# Shaping a nanobody against an XRE family regulator

The target is an XRE family transcriptional regulator from Methanomicrobiales, or possibly one domain of it.

Target sequence: MPRKNKAIVRRLMKKGFDARMSKHIKLVFMYNGCDTGIRTWVSHGTKEISDRLLSRMAEQLNLSRQQFLDLIDCRLDEAGLVAVYKEMHLL

The binder is a 115-residue nanobody, which starts as: QVQLQESGGGLVQPGGSLRLSCAASGSLSSIFLMGWYRQPPGKQREWVATIFRNGGTAYADSVKGRFAISRDNAKNTVYLQMNDLKPEDTAVYYCNALDARGESWGQGTQVTVSS

Predicted structure:
Amino acid sequence: MPRKNKAIVRRLMKKGFDARMSKHIKLVFMYNGCDTGIRTWVSHGTKEISDRLLSRMAEQLNLSRQQFLDLIDCRLDEAGLVAVYKEMHLL
Amino acid sequence: QVQLQESGGGLVQPGGSLRLSCAASGSLSSIFLMGWYRQPPGKQREWVATIFRNGGTAYADSVKGRFAISRDNAKNTVYLQMNDLKPEDTAVYYCNALDARGESWGQGTQVTVSS
Repeated sequence: MPRKNKAIVRRLMKKGFDARMSKHIKLVFMYNGCDTGIRTWVSHGTKEISDRLLSRMAEQLNLSRQQFLDLIDCRLDEAGLVAVYKEMHLL
Repeated sequence: QVQLQESGGGLVQPGGSLRLSCAASGSLSSIFLMGWYRQPPGKQREWVATIFRNGGTAYADSVKGRFAISRDNAKNTVYLQMNDLKPEDTAVYYCNALDARGESWGQGTQVTVSS
């Protein structure tokens, strides 16, 4: 399934990420109102994200490629993401 | 989806200024990101500027220092102030918004910078 940068931004923001200003769109996972340090970046204006960039974003978010795909394809919701991060002792 | 209406385009001489407006059909507080893109003649649409929900702004290198994006939450309107305009700024300018339901585009407004 093709995945545009803006669709990924929207889906992550619906799942607890905050978009912050930088040279790129910085996406930071927020938990209980706090910046968790779990973050990734998406460029402005790019229509579709490459497989290389998908893998980079998954790595930056401490997720497997499949877990990241489940997240952006709405098979993994925010509660599920929190559970994954708690199992990893990141939260 | 939010509906977007651009206005303010026109013909302007090099070095001139122009202010574009983008009126949104709903509250700007529900919009994740708003921004401006442009499509020069014969070229692909390119990013110009973004305003974030918290008020932060970002600009393409080609317009930094000359263009300013701002918003008026009471009027649900985002602006692009364009100063020191150059012939290469000639394009159709599109307003863009991203919210929980998806991405929305205006129909565009023509900006022409010519002697």

The site on the target spans helical residues K6, V9, R10, M13 and K14, strand residues A19, R20, M21 and I25, and loop residues S22, K23, H44 and T46. Numbering runs sequentially along each chain rather than following an antibody scheme.

Every structure and binding effect here is computed, not measured. Each round modifies the best design so far and is compared with it.

## What does F32W do in CDR1?

This change is expected to enhance affinity. The binder's F32 lies against target R10, M13 and K14, while tryptophan keeps only R10 and M13, and binder L98 also loses its packing on R10. Contacts alone don't explain the gain, though the broader ring may cover methionine and the arginine stem better. W32 carries forward.

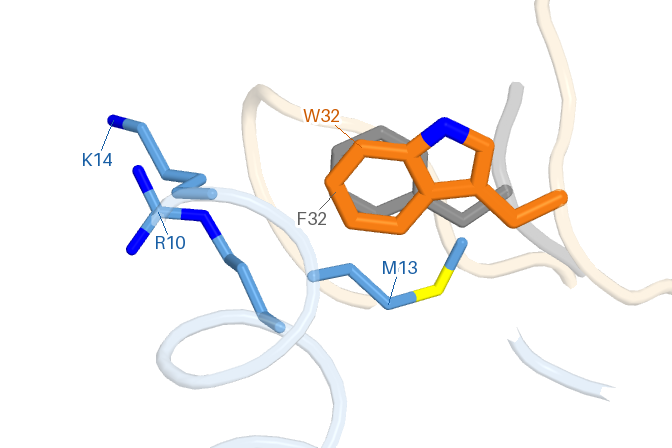
F32W beside target R10, M13 and K14, with the old side chain gray, the new one orange and target residues blue. The close-ups each come from a single predicted structure, whose polar contacts are dashed; the text goes by what most predictions agree on, which may be fewer bonds.

## How does D99Y fare in CDR3?

Tyrosine here is expected to reduce affinity. Both side chains only graze target R10. Elsewhere, binder W32 gains target K14 and binder L98 regains R10, while binder L33 loses target K6. The ring finds no surface of its own to cover, and D99 stays.

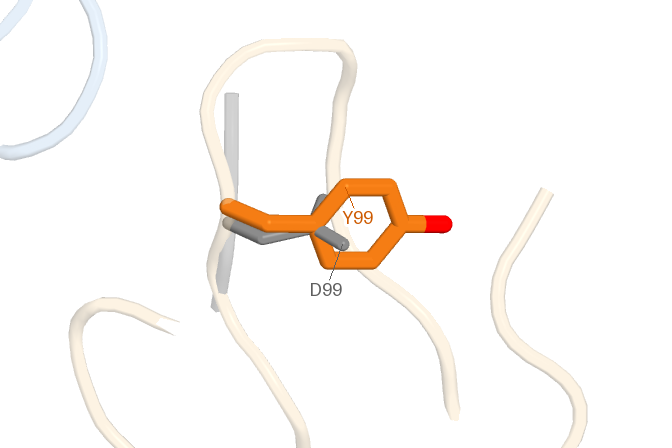
D99Y, with no target residue near enough to draw.

## What happens with L33R and R101V?

Together they are expected to reduce affinity sharply, and no reliable complex emerges. In CDR1, L33 rests on target K6 and I25, whereas R101 in CDR3 hardly reaches target R10. Placing arginine beside a lysine and a hydrophobic side chain is a plausible cause, but neither change is tested alone. Both are dropped.

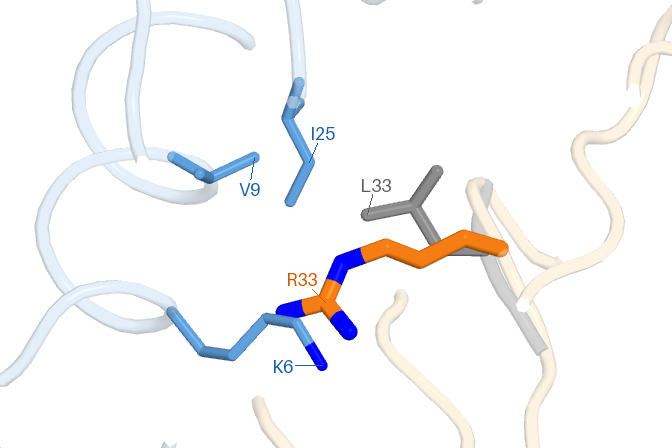
L33R laid onto the earlier design's pose, near target K6, V9 and I25.

## What about G56L with E103R?

A large reduction in affinity is expected, and the nanobody cannot be placed with confidence. G56 in CDR2 only brushes target M21, but E103 in CDR3 packs against target K6 and forms a salt bridge with it. Arginine would turn that attraction into repulsion, making it the likelier culprit. Neither is kept.

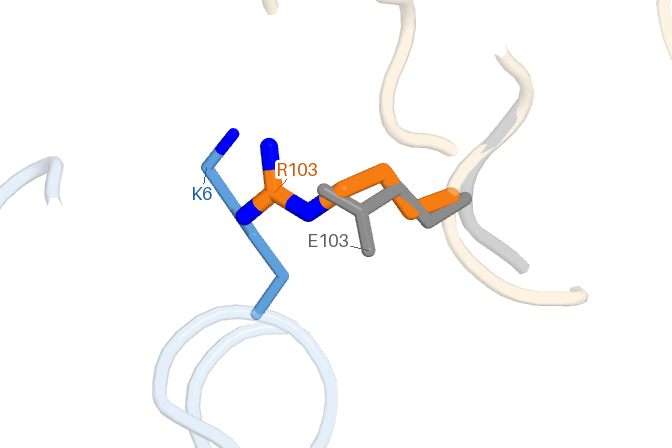
E103R laid onto the earlier design's pose, near target K6.

## How do G56S and D99L compare?

The pair is expected to reduce affinity. Serine adds packing on target M21, while leucine remains as marginal to target R10 as aspartate. Binder W32 and L98 pick up target K14 and R10 respectively, but binder L33 slips off target K6 and I25. The blame cannot be assigned, and both changes are set aside.

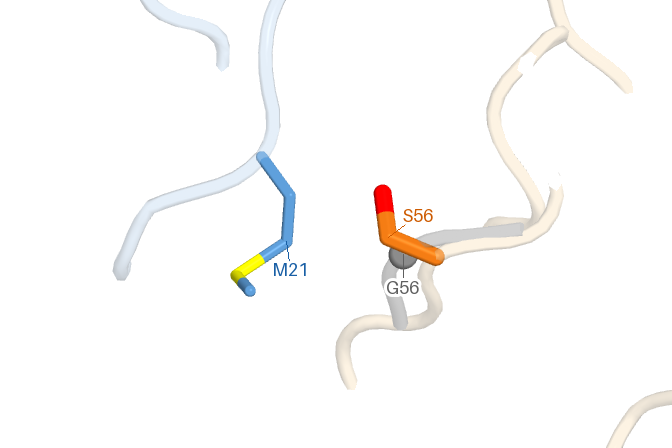
G56S beside target M21.

## What do G56I and A58G do in CDR2?

These are also expected to reduce affinity. Isoleucine settles against target M21, and position 58 trades faint contact with target S22 and H44 for faint contact with M21. Binder Q44 gains a hydrogen bond to target K47, but binder L33 and F52 lose target I25, and F52 loses target H44. Glycine may loosen the loop. Neither change stays.

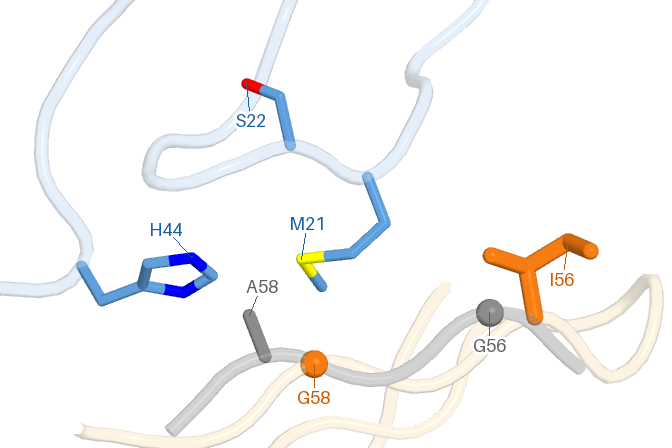
A58G and G56I near target M21, S22 and H44.

## Where do G56E and A100P lead?

This combination is expected to enhance affinity. Glutamate packs on target M21, and proline preserves the backbone hydrogen bond from CDR3 to target R10. Binder W32 gains target K14 and binder L98 gains R10, while binder L33 eases away from target K6 and I25.

Similar shifts accompany the two unfavorable D99 variants, so they hardly explain the result. Proline may stiffen the loop, and glutamate may suit this positively charged site. The credit cannot be split, and both carry forward.

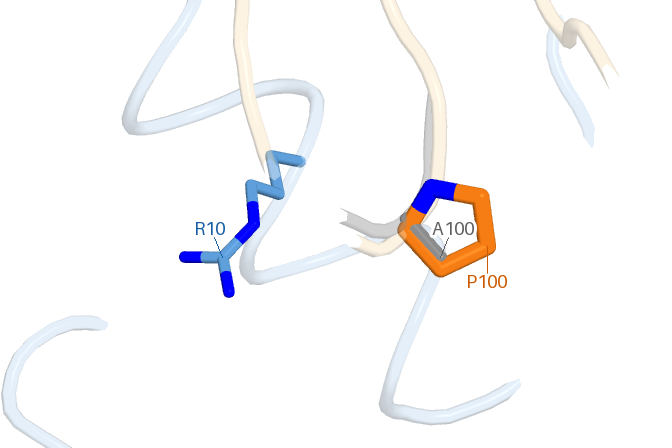
A100P beside target R10.

## What follows from L33F and E56L?

Affinity is expected to fall steeply. Phenylalanine presses on target K6, V9 and I25, which L33 now only skims, and leucine maintains position 56's packing on target M21. However, binder W32 loses target K14 and binder F52 loses target H44. The ring may wedge the surfaces apart, or the lost charge may matter. Both are discarded.

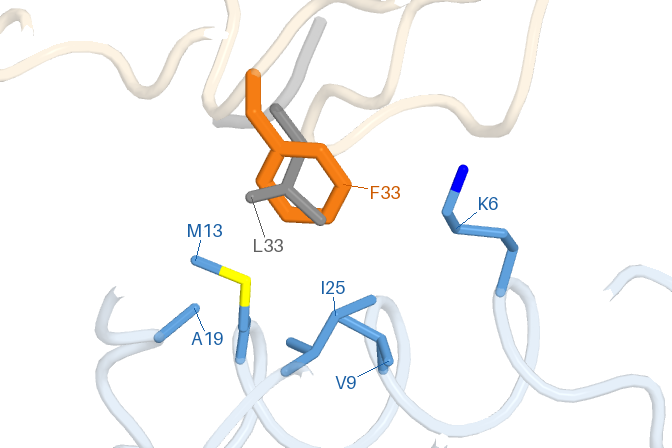
L33F among target K6, V9, M13, A19 and I25.

## What does A58L do alone?

It is expected to reduce affinity greatly. Alanine in this CDR2 position lightly touches target M21, S22 and H44, and leucine packs on all three plus target K23 and H24. The added contact probably reflects crowding against a largely polar patch. A58 stays.

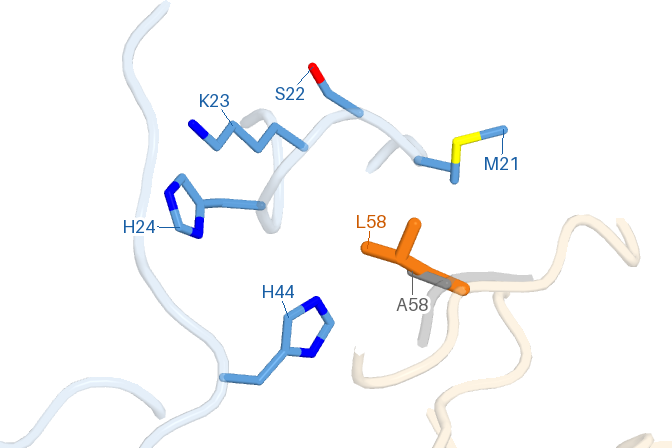
A58L against target M21, S22, K23, H24 and H44.

## How do T50I and L98R fare?

The expected reduction in affinity is large, with no dependable binding arrangement. T50 in CDR2 packs on target H44 and hydrogen-bonds to it, a bond isoleucine's side chain cannot make. L98 in CDR3 lies on target K6, V9 and R10, where arginine would add positive charge between two basic residues. Either could be responsible, and neither is retained.

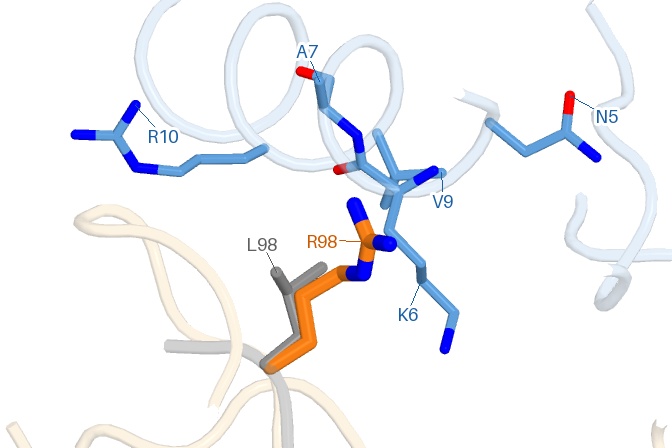
L98R laid onto the earlier design's pose, near target N5, K6, A7, V9 and R10.

## What comes of L33M with E56K?

This pairing is expected to reduce affinity. Methionine firms up contact with target I25, lysine still packs on target M21, and binder A58 gains M21 too. Meanwhile binder W32 loses target K14 and binder L98 loses target R10. Reversing the charge near a basic surface may contribute. L33 and E56 remain.

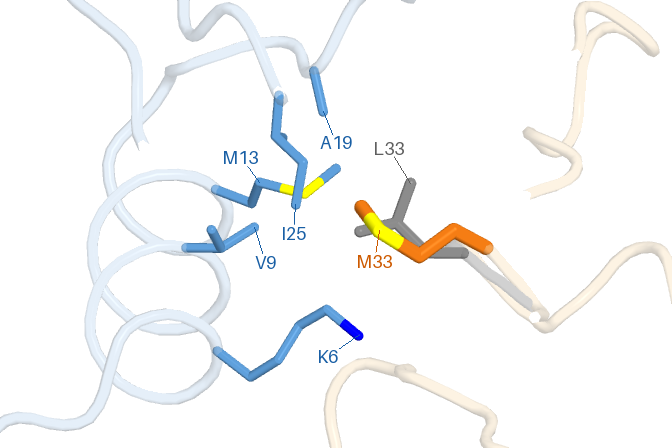
L33M among target K6, V9, M13, A19 and I25.

## What do F52L and T57R do in CDR2?

They are expected to enhance affinity. Leucine keeps phenylalanine's packing on target A19, R20 and M21 but gives up target I25 and H44. Arginine, like threonine, scarcely meets M21. Binder T50 and A58 now pack on M21, and binder L33 returns to target K6. The smaller residue at 52 may let its neighbors settle closer, though its effect is not isolated. Both carry forward.

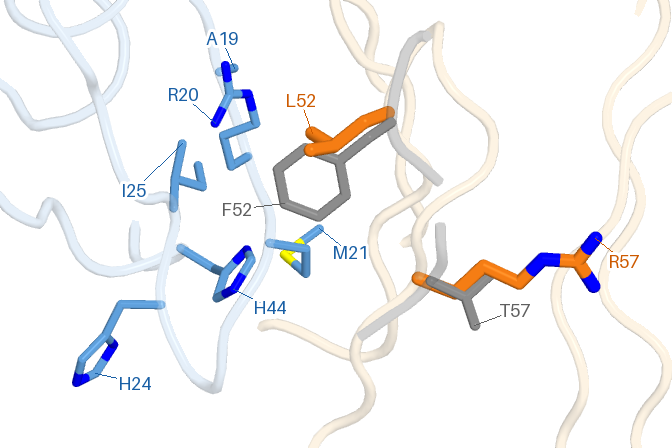
F52L and T57R near target A19, R20, M21, H24, I25 and H44.

## What about W32S with P100L?

A marked drop in affinity is expected. Serine keeps target M13 but loses tryptophan's packing on target R10. Leucine retains the backbone hydrogen bond to R10 and adds both packing and a backbone hydrogen bond to target K14. Those additions apparently cannot make up for losing the large ring, the proline, or both. The pair is dropped.

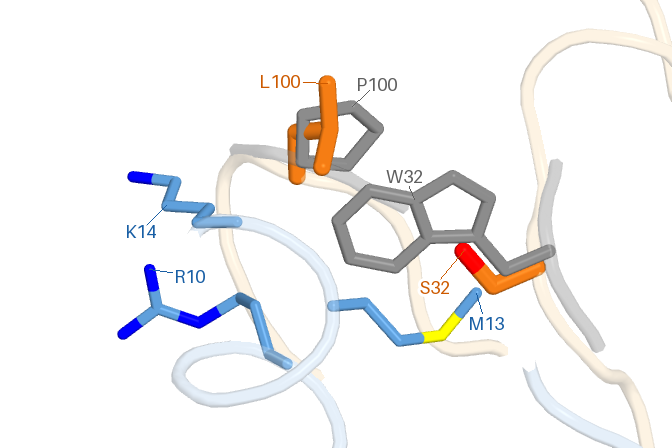
W32S and P100L beside target R10, M13 and K14.

## How does D99Q compare?

Affinity is expected to stay about the same. Glutamine only grazes target R10, as aspartate does, and a salt bridge appearing between binder D61 and target K23 brings no net benefit. Position 99 seems not to need its charge, and may simply prefer a polar side chain to the ring of D99Y. D99 is kept.

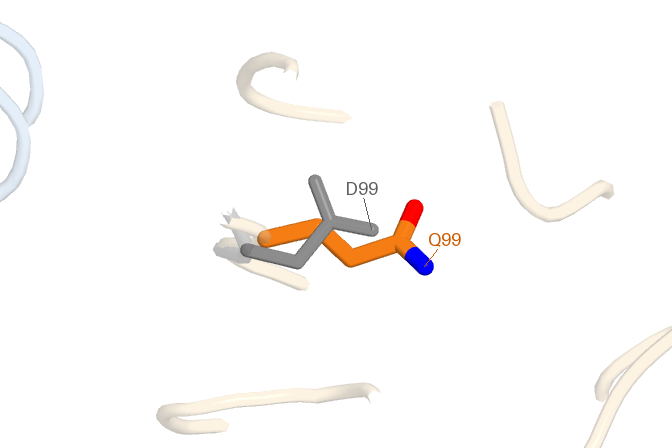
D99Q, with no target residue close enough to show.

## What does P100I do alone?

Little change in affinity is expected. Isoleucine holds the backbone hydrogen bond to target R10 and adds packing on target K14. Proline therefore looks replaceable, which points toward W32S as the larger problem in its pairing with P100L. With no clear gain, P100 stays.

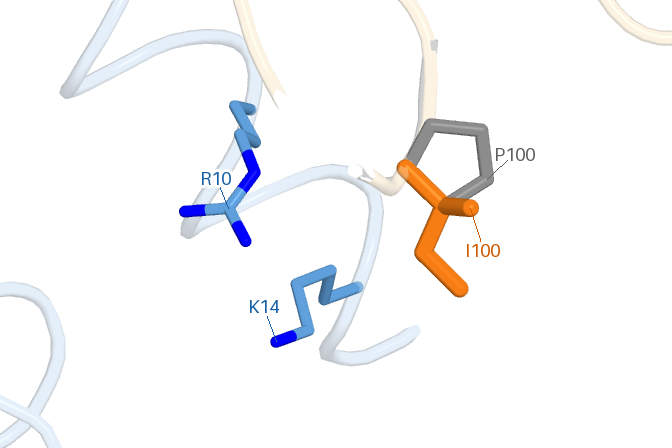
P100I beside target R10 and K14.

## What happens with W32F and E56Q?

The two are expected to reduce affinity. Phenylalanine packs on target K14 as well as R10 and M13. Glutamine preserves both the packing on target M21 and the hydrogen bond that E56 now makes to its backbone. The contacts reveal no loss, but the result agrees with the first round's preference for tryptophan, and removing the charge may also cost something. Neither is adopted.

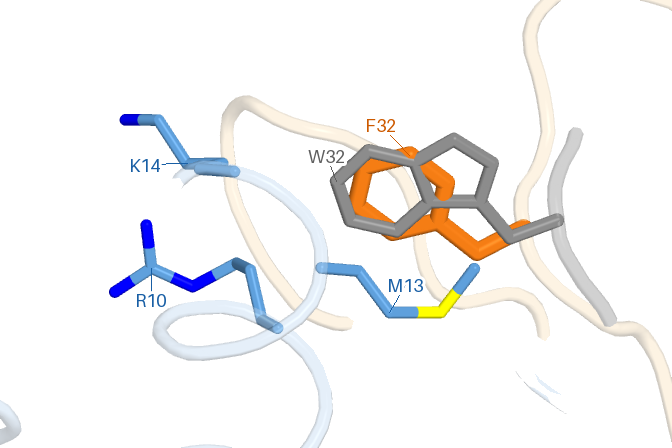
W32F beside target R10, M13 and K14.

## And W32F with R57T?

Restoring these starting residues is expected to reduce affinity. Phenylalanine again adds target K14, binder P100 gains a backbone hydrogen bond to it, and position 57 remains barely in reach of target M21. Losing tryptophan is the common thread with the previous round, so R57's own value stays uncertain. W32 and R57 remain.

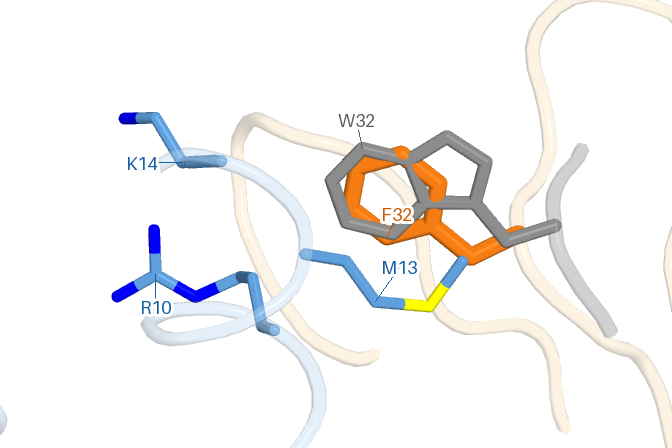
W32F near target R10, M13 and K14.

## What do R101L and E103R do in CDR3?

They are expected to reduce affinity severely, leaving no trustworthy model of the complex. R101 has only slight contact with target R10, whereas E103 supplies the salt bridge to target K6. Both designs containing E103R lose a reliable pose, which suggests charge repulsion, although an R101 substitution also features in an earlier such loss. Both changes are discarded.

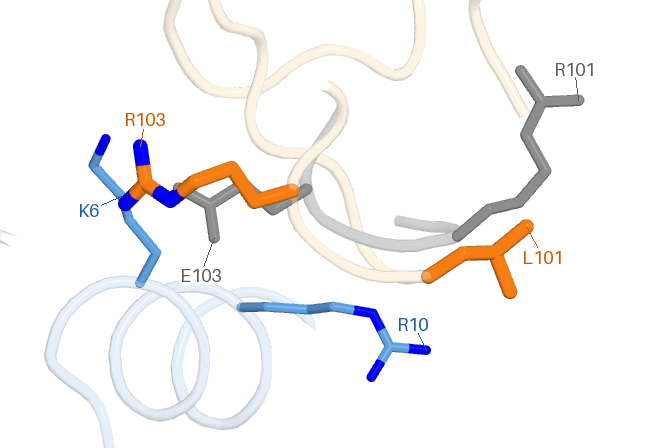
E103R and R101L laid onto the earlier design's pose, near target K6 and R10.

## The best design overall

The best design carries F32W, F52L, G56E, T57R and A100P. It is expected to have much higher affinity than the starting nanobody, and its interface is predicted with confidence.

Final sequence: QVQLQESGGGLVQPGGSLRLSCAASGSLSSIWLMGWYRQPPGKQREWVATILRNGERAYADSVKGRFAISRDNAKNTVYLQMNDLKPEDTAVYYCNALDPRGESWGQGTQVTVSS

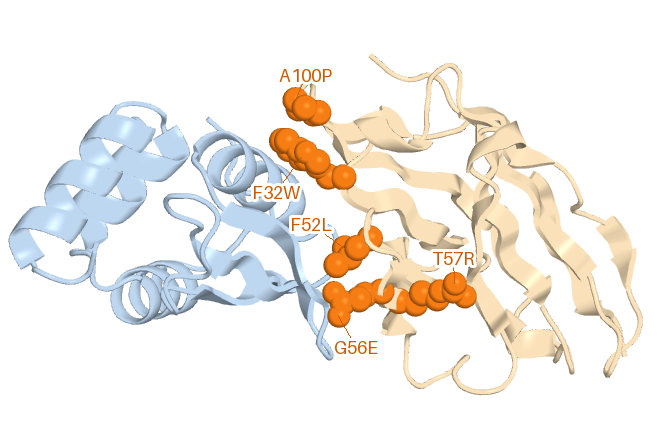
The final complex, with the target pale blue, the binder pale orange and the changed side chains as orange spheres.

## What this target wants

The predictions favor surrounding target K6 with complementary partners: a salt bridge from binder E103, hydrogen bonds from Y37 and N96, and leucine packing from L33 and L98. Along the same target helix, they favor tryptophan at binder position 32 over R10 and M13, and a backbone hydrogen bond to R10 from position 100, where proline and isoleucine do about equally well.

On the target strand, the favored design places binder L52 across A19, R20 and M21, with binder T50, E56 and a small A58 gathered around M21. The binder's T50 also hydrogen-bonds to target H44, while its framework residues Y37, W47 and W105 cover target H44 and T46.

The predictions argue against bulk at binder position 58 and tyrosine at 99. With less certainty, because those changes come in pairs, they also disfavor arginine at 33, 98 or 103, phenylalanine at 33, and a very small residue at 32. Throughout, matching size and charge appears to matter more than adding contacts.